Mutations in a minibinder against a DUF4123 domain-containing protein

The target was a DUF4123 domain-containing protein from Prevotellaceae, possibly a single domain of it, and the binder was a 72-residue minibinder.

Target sequence: MNILENQVLLNGKDIWTEYHVFLREEKAGEQKNLEALLTPAKMKAHVAVAFREEDGEKYSDRLLPRSEARDIKLHFAIMADSKAQFLQRYRRFVQALKTGNDGWLVWTFPTLGFEMRTFLTEFTPFDALTNLWVEEAHCGALHATFREPKPSF

Starting binder: GPPKIYPKENPDGTLDIIVEVENKKLADEYKDEAYEELKALFAFYENVKVAEYEIEPLSGGRYKIIFRIERQ

Here is the predicted structure of the unmutated complex.
Amino acid sequence: MNILENQVLLNGKDIWTEYHVFLREEKAGEQKNLEALLTPAKMKAHVAVAFREEDGEKYSDRLLPRSEARDIKLHFAIMADSKAQFLQRYRRFVQALKTGNDGWLVWTFPTLGFEMRTFLTEFTPFDALTNLWVEEAHCGALHATFREPKPSF
Amino acid sequence: GPPKIYPKENPDGTLDIIVEVENKKLADEYKDEAYEELKALFAFYENVKVAEYEIEPLSGGRYKIIFRIERQ
């Protein structure tokens, strides 16, 4: 299956080739994965001084803008030809996310020219894609949240 | 019975998603909903499209809807 190859890499490995995992959306026209990836980090608050005898707030003439860490929720689908193969692929993928490279998960998106260094914070439970797609558990959904402590933007 | 849905990876690198249904009426009922769900499933990938589906008879009066997923 080369239609999904080399589009999402985890620690240098193609998640499609390794696990038959890909990024999925819930509804046509939605781009929740792309939105999560491209939402800039929030700014840290600037330090203000407020005096009781004066209105408003005072800030330094030179502000030092700094970003917060960000959380990224990604929505995955896992595809297999049988229930046994699905469970094998699911377990391998979950284990890869928990292990990483000393806990670190570097995501690379070659078509976006984008990379992020993260660690796993949370799973949601396994869920069916729809009643139409998962009668025999050949496809399933997995959502996971990752934290990027030093966002590039 | 209930629809049976499964993938089939083709030797040329494309992917078929196949929906088997009990009769033609069910094929006609499910095809558009399934098409929209499939477009959602692969929406992240700009260079991947869901081709127009085909409906083919199976034995015993059953039918299959074939959605081909291909690189554009």

The site included the target's N-terminal residues M1 to Q7, a stretch from F22 to L37, M79, and a loop around L132 and W133. All structures and binding outcomes were computed predictions, not measurements. Each step mutated the best design so far, called the template, and was compared with it. Mutations always refer to the binder.

1. Y45L and I69L changed a loop tyrosine that lay against target L4, Q7, F22 and L23, hydrogen-bonding to the L23 backbone, and a strand isoleucine that touched target I3. The variant was predicted to bind far more weakly and was dropped. It could not be placed reliably on the target. Leucine lacks tyrosine's ring and hydroxyl, but either mutation could have been responsible.

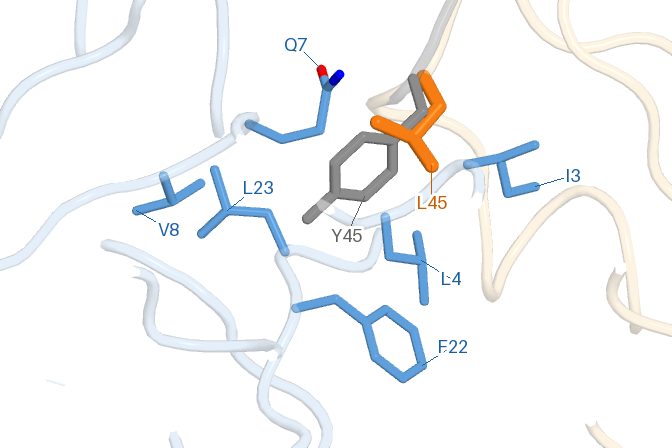
Y45L near target L4, Q7, F22 and L23, with the old side chain gray, the new one orange and target residues blue. The close-ups each come from a single predicted structure, whose polar contacts are dashed; the text counts only contacts that most of the models share.

2. Y45N replaced the same tyrosine, alongside K49R at a strand position with no consistent target contact. Much weaker binding was predicted, and the template stood. No dependable complex emerged, leaving the effects of the two mutations unresolved.

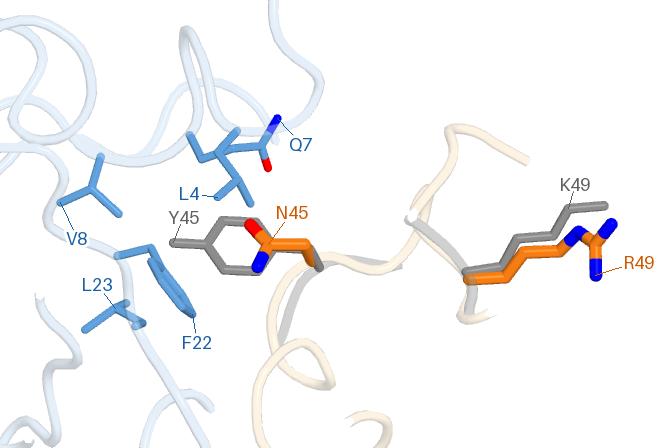
Y45N and K49R, with target L4, Q7, F22 and L23.

3. I5T and L15I altered two strands, where I5 had rested on target L132 and W133, and L15 on target M1 and M79. This pair was predicted to bind more tightly and became the template. T5 kept the W133 contact and hydrogen-bonded to the target's L132 backbone and, through its own backbone, to target H138. I15 met target I3, L4 and W16, while binder F42 reached target M79. Threonine's hydroxyl plausibly suited the exposed backbone, although the repacking around I15 may have mattered as much.

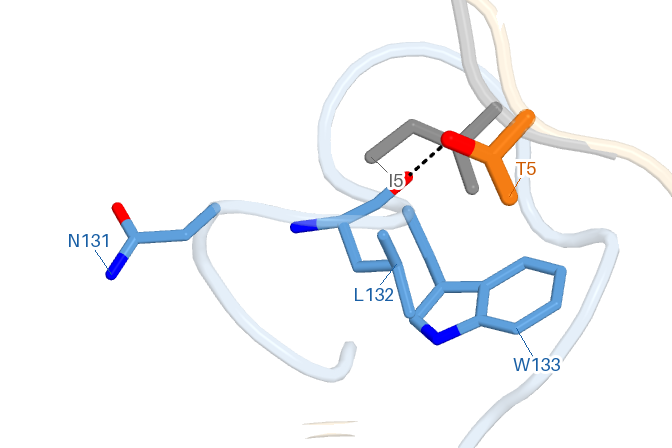
I5T beside target N131, L132 and W133.

4. L41N and F44S replaced a helix leucine seated on target F22, R24 and C139 and a loop phenylalanine nestled among target L23, N33, L34 and L37. Predicted binding was far weaker, so neither was kept. The binding mode became uncertain, probably because small polar side chains could not fill one or both of these largely nonpolar sites.

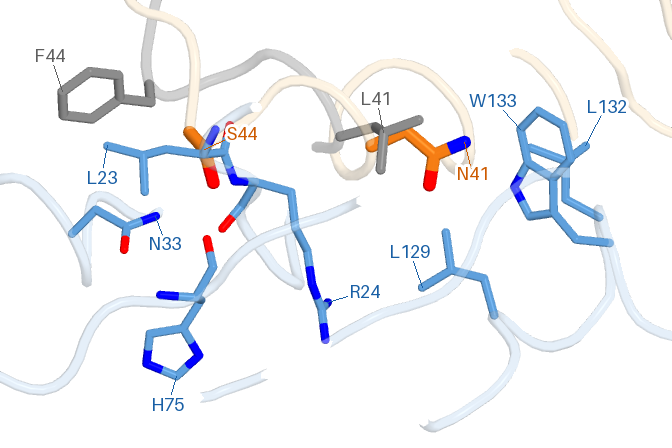
L41N and F44S laid onto the template's pose, with target residues including L23, R24, N33 and W133.

5. Y6N removed a strand tyrosine that leaned on target H138, and Y45V removed the ring lying against target L4, Q7, F22 and L23. The design was predicted to bind more weakly and was set aside. N6 only grazed H138, V45 touched only Q7, and hydrogen bonds from binder A43 to target Q31 and binder N47 to target Q7 disappeared. Shedding contacts without forming replacements was the likely cost.

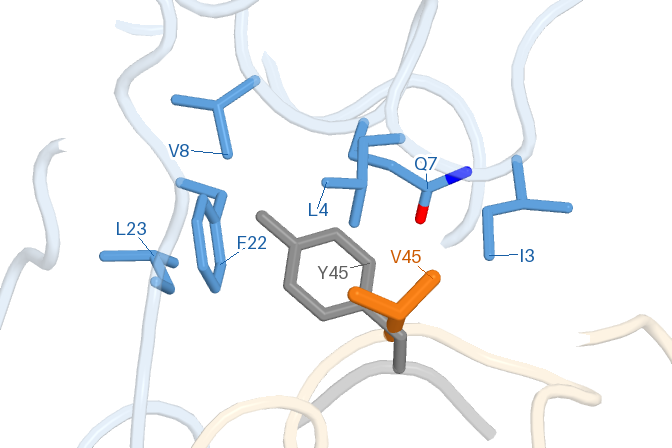
Y45V with target I3, L4, Q7, F22 and L23.

6. E22D shortened a loop glutamate that had no regular contact with the target. Predicted binding was about the same, and the template was retained. D22 also stayed clear of the target and preserved the charge. Binder I17 lost its contact with target W133, at no evident cost.

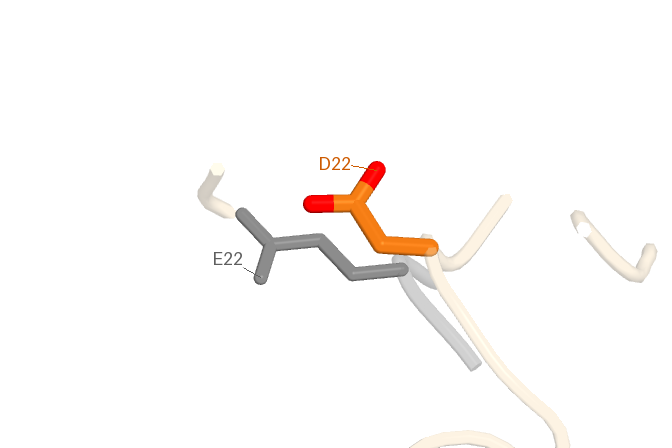
E22D, with no target residue close enough to draw.

7. F44W enlarged the ring held by target L23, N33, L34 and L37, while Y45F deleted the hydroxyl from the tyrosine bonded to the target's L23 backbone. The result was predicted to bind much more weakly and was discarded. W44 additionally reached target F109 and L112, but F45 lost L23, and binder A43 lost its bond to target Q31. The extra contacts did not compensate; the bulkier ring may have displaced the loop, or the hydroxyl may have been missed.

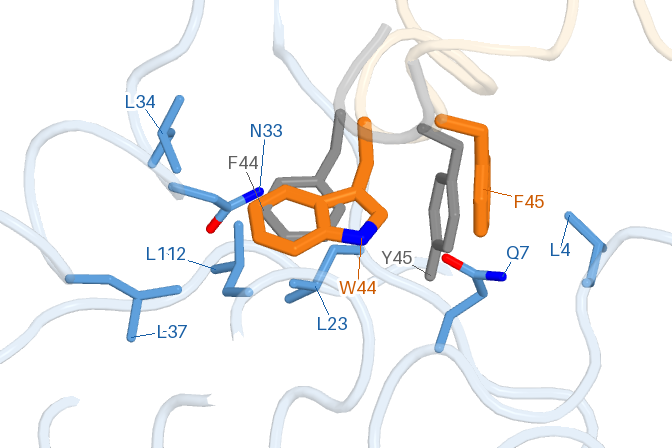
F44W and Y45F among target L4, Q7, L23, N33, L34, L37 and L112.

8. I15E put a charge in place of the isoleucine packed against target I3, L4 and W16. The variant was predicted to bind more weakly, so I15 stayed. E15 touched target M1 and hydrogen-bonded to the target's N2 backbone, and binder I17, F42 and I69 also met M1. Hydrogen bonds from binder E9 to target H20 and binder G13 to target I3 vanished, as did the contact of I17 with target W133. Glutamate apparently could not hold the nonpolar N-terminal segment in its previous arrangement.

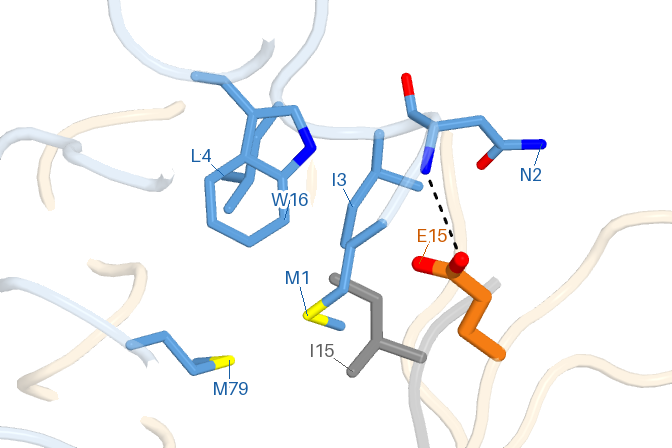
I15E near target M1, N2, I3, L4, W16 and M79.

9. A43G and Y45N changed two residues in one loop. A43 had touched target E25 and bonded through its backbone to target Q31, and Y45 had covered target L4, Q7, F22 and L23. Tighter binding was predicted, and both mutations entered the template. G43 kept the Q31 bond, N45 took over from binder N47 in hydrogen-bonding to target Q7, and binder K39 met target A28. Glycine's backbone freedom may have let the asparagine settle into place. Step 2 had also included Y45N, but with a different partner and an earlier template, so context evidently mattered.

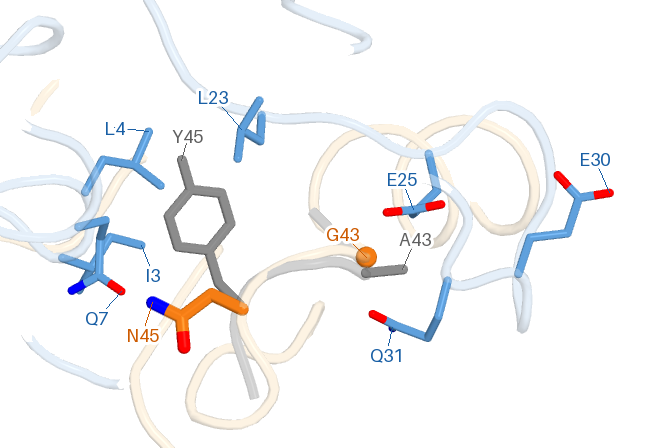
Y45N and A43G with target residues including Q7, L23, E25 and Q31.

10. E29Y and Y35R changed two helix residues, neither in steady contact with the target. The pair was predicted to bind far more weakly and was not adopted. No reliable pose was found, which the interface contacts did not explain; the binder's own fold may have been disturbed.

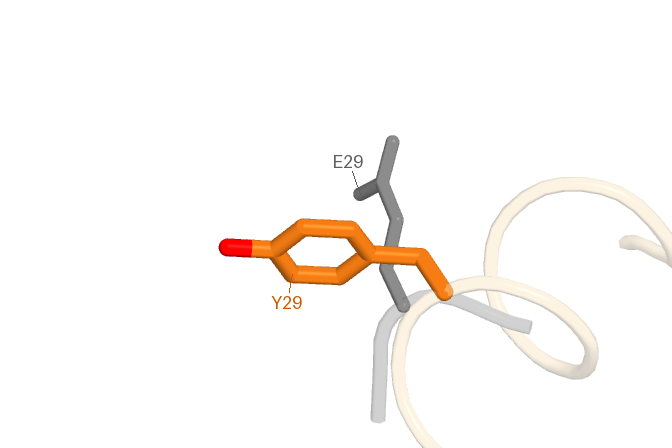
E29Y laid onto the template's pose, with no target residue near enough to draw.

11. K4R replaced a strand lysine touching target E136, and I15V trimmed the isoleucine on target I3, L4 and W16. Together they were predicted to bind more weakly, leaving the template unchanged. R4 formed a salt bridge with E136 and touched target E135, but V15 reached only target M1. The hydrogen bonds to target H20 and I3 were lost again, and binder P7 left target M79. The resemblance to step 8 pointed to position 15, without proving it.

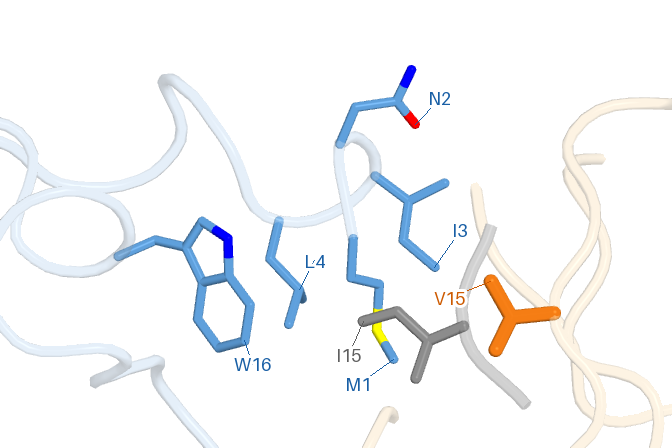
I15V near target M1, I3, L4 and W16.

12. L41A cut back the leucine on target F22, R24 and C139, and R71Q replaced a strand arginine touching target I3. Predicted binding became far weaker, and both were rejected. As in step 4, a variant lacking L41 had no well-defined pose, suggesting that its nonpolar bulk was needed, although it was never mutated alone.

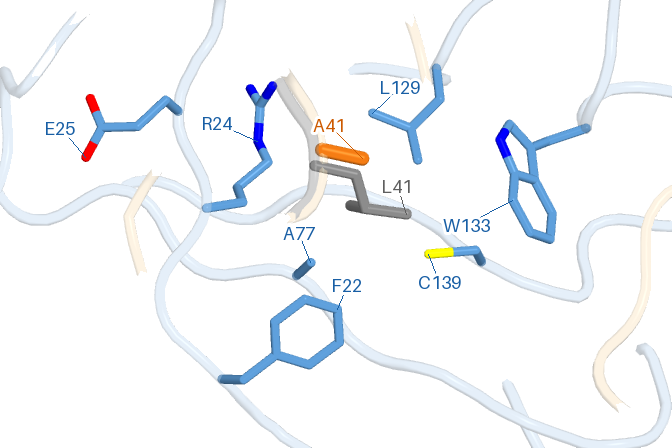
L41A laid onto the template's pose, near target F22, R24, W133 and C139.

13. Y6F removed the hydroxyl from the tyrosine on target H138, and N45Y restored tyrosine where asparagine had bonded to target Q7. This design was predicted to bind more weakly and was not carried forward. Y45 recovered its original contacts and binder N47 bonded to Q7 again, but F6 no longer held the target. The loss could have come from position 6, from N45 suiting the G43 loop better, or from both.

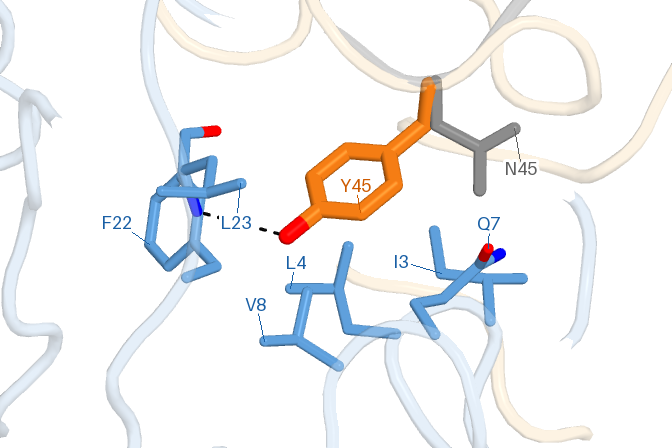
N45Y with target L4, Q7, F22 and L23.

14. E54K reversed a charge at a strand position with no persistent target contact. Predicted binding was essentially unchanged, and the template remained. K54 made no lasting contact either, which probably explained the tolerance.

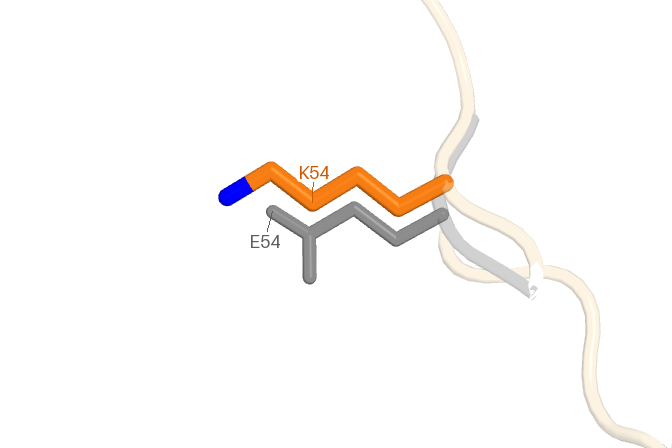
E54K, too far from the target for any of its residues to be drawn.

15. D12M changed a loop aspartate that brushed target M1. A40G changed a helix alanine that touched target K27 and shared a backbone hydrogen bond with target E25. The variant was predicted to bind much more weakly and was dropped. M12 still only brushed M1, while G40 kept the bond but lost K27. That small change hardly explained so large a decline, though glycine may also have loosened the helix.

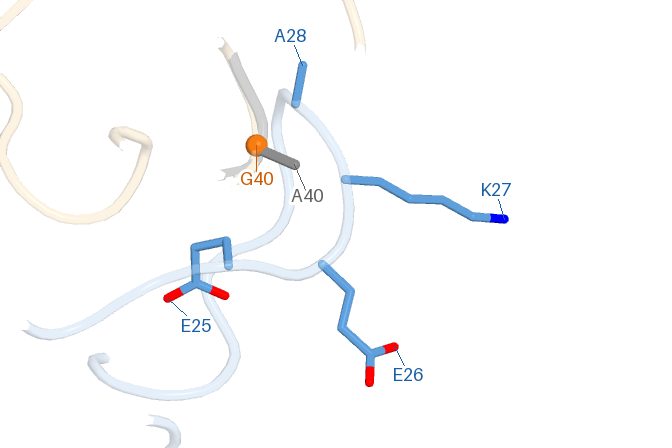
A40G beside target E25, E26, K27 and A28.

16. N45A removed the amide that hydrogen-bonded to target Q7. On its own, this mutation was predicted to make binding far weaker, so N45 was retained. The complex could no longer be modelled with confidence. In the G43 loop, the amide probably mattered for the Q7 bond, for the loop's shape, or for both.

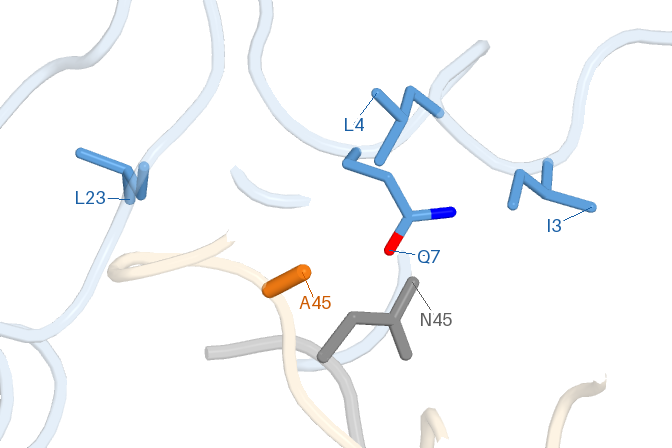
N45A laid onto the template's pose, with target I3, L4, Q7 and L23.

17. Y30W replaced a helix tyrosine that only skimmed target L132. The variant was predicted to bind more tightly and became the template. W30 packed against target N131 and L132, and binder L38 also gained contact with L132. The larger ring likely bridged a gap and helped enclose the target leucine.

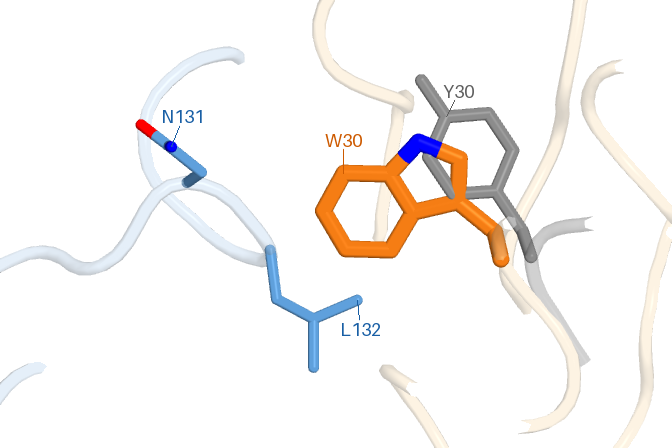
Y30W beside target N131 and L132.

18. W30L exchanged the tryptophan on target N131 and L132 for a smaller nonpolar residue. Weaker binding was predicted, and W30 stayed. L30 made no steady target contact, and binder P2, P3 and K4 lost their contacts with target V134, L132 and E136, respectively. Nonpolar character alone seemed insufficient without tryptophan's reach.

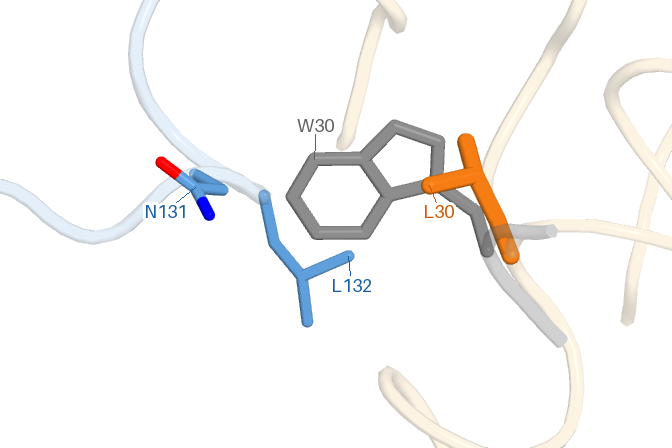
W30L beside target N131 and L132.

The best design came from step 17 and carried I5T, L15I, Y30W, A43G and Y45N. It had a confidently modelled interface and was predicted to bind far more tightly than the starting binder.

Final binder: GPPKTYPKENPDGTIDIIVEVENKKLADEWKDEAYEELKALFGFNENVKVAEYEIEPLSGGRYKIIFRIERQ

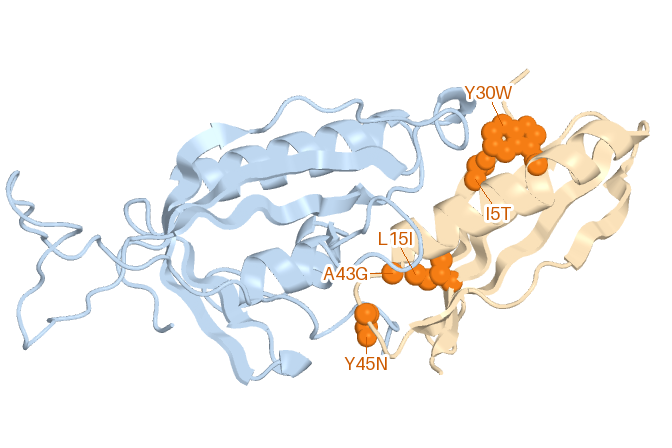
The final complex, with the target pale blue, the binder pale orange and side chains that differ from the start as orange spheres.

Against this target, the predictions favored nonpolar packing supported by a few well-placed hydrogen bonds. Single mutations gave the clearest guidance: tryptophan at binder position 30 to reach target N131 and L132, isoleucine rather than glutamate at 15 against target I3, L4 and W16, and asparagine rather than alanine at 45 to bond with target Q7, in a loop containing G43. Paired mutations suggested, less firmly, a small polar threonine at 5 beside the target's L132 backbone, tyrosine at 6 on target H138, alanine at 40 by target K27, leucine at 41 on target F22, and phenylalanine at 44 among target L23, L34 and L37.

The predictions disfavored variants that shrank the side chains at 15, 30, 40 or 41, or changed the size of F44 in either direction. Positions 22 and 54 tolerated the mutations tried, but the joint change at 29 and 35 cautioned against assuming that residues outside the interface can be altered freely.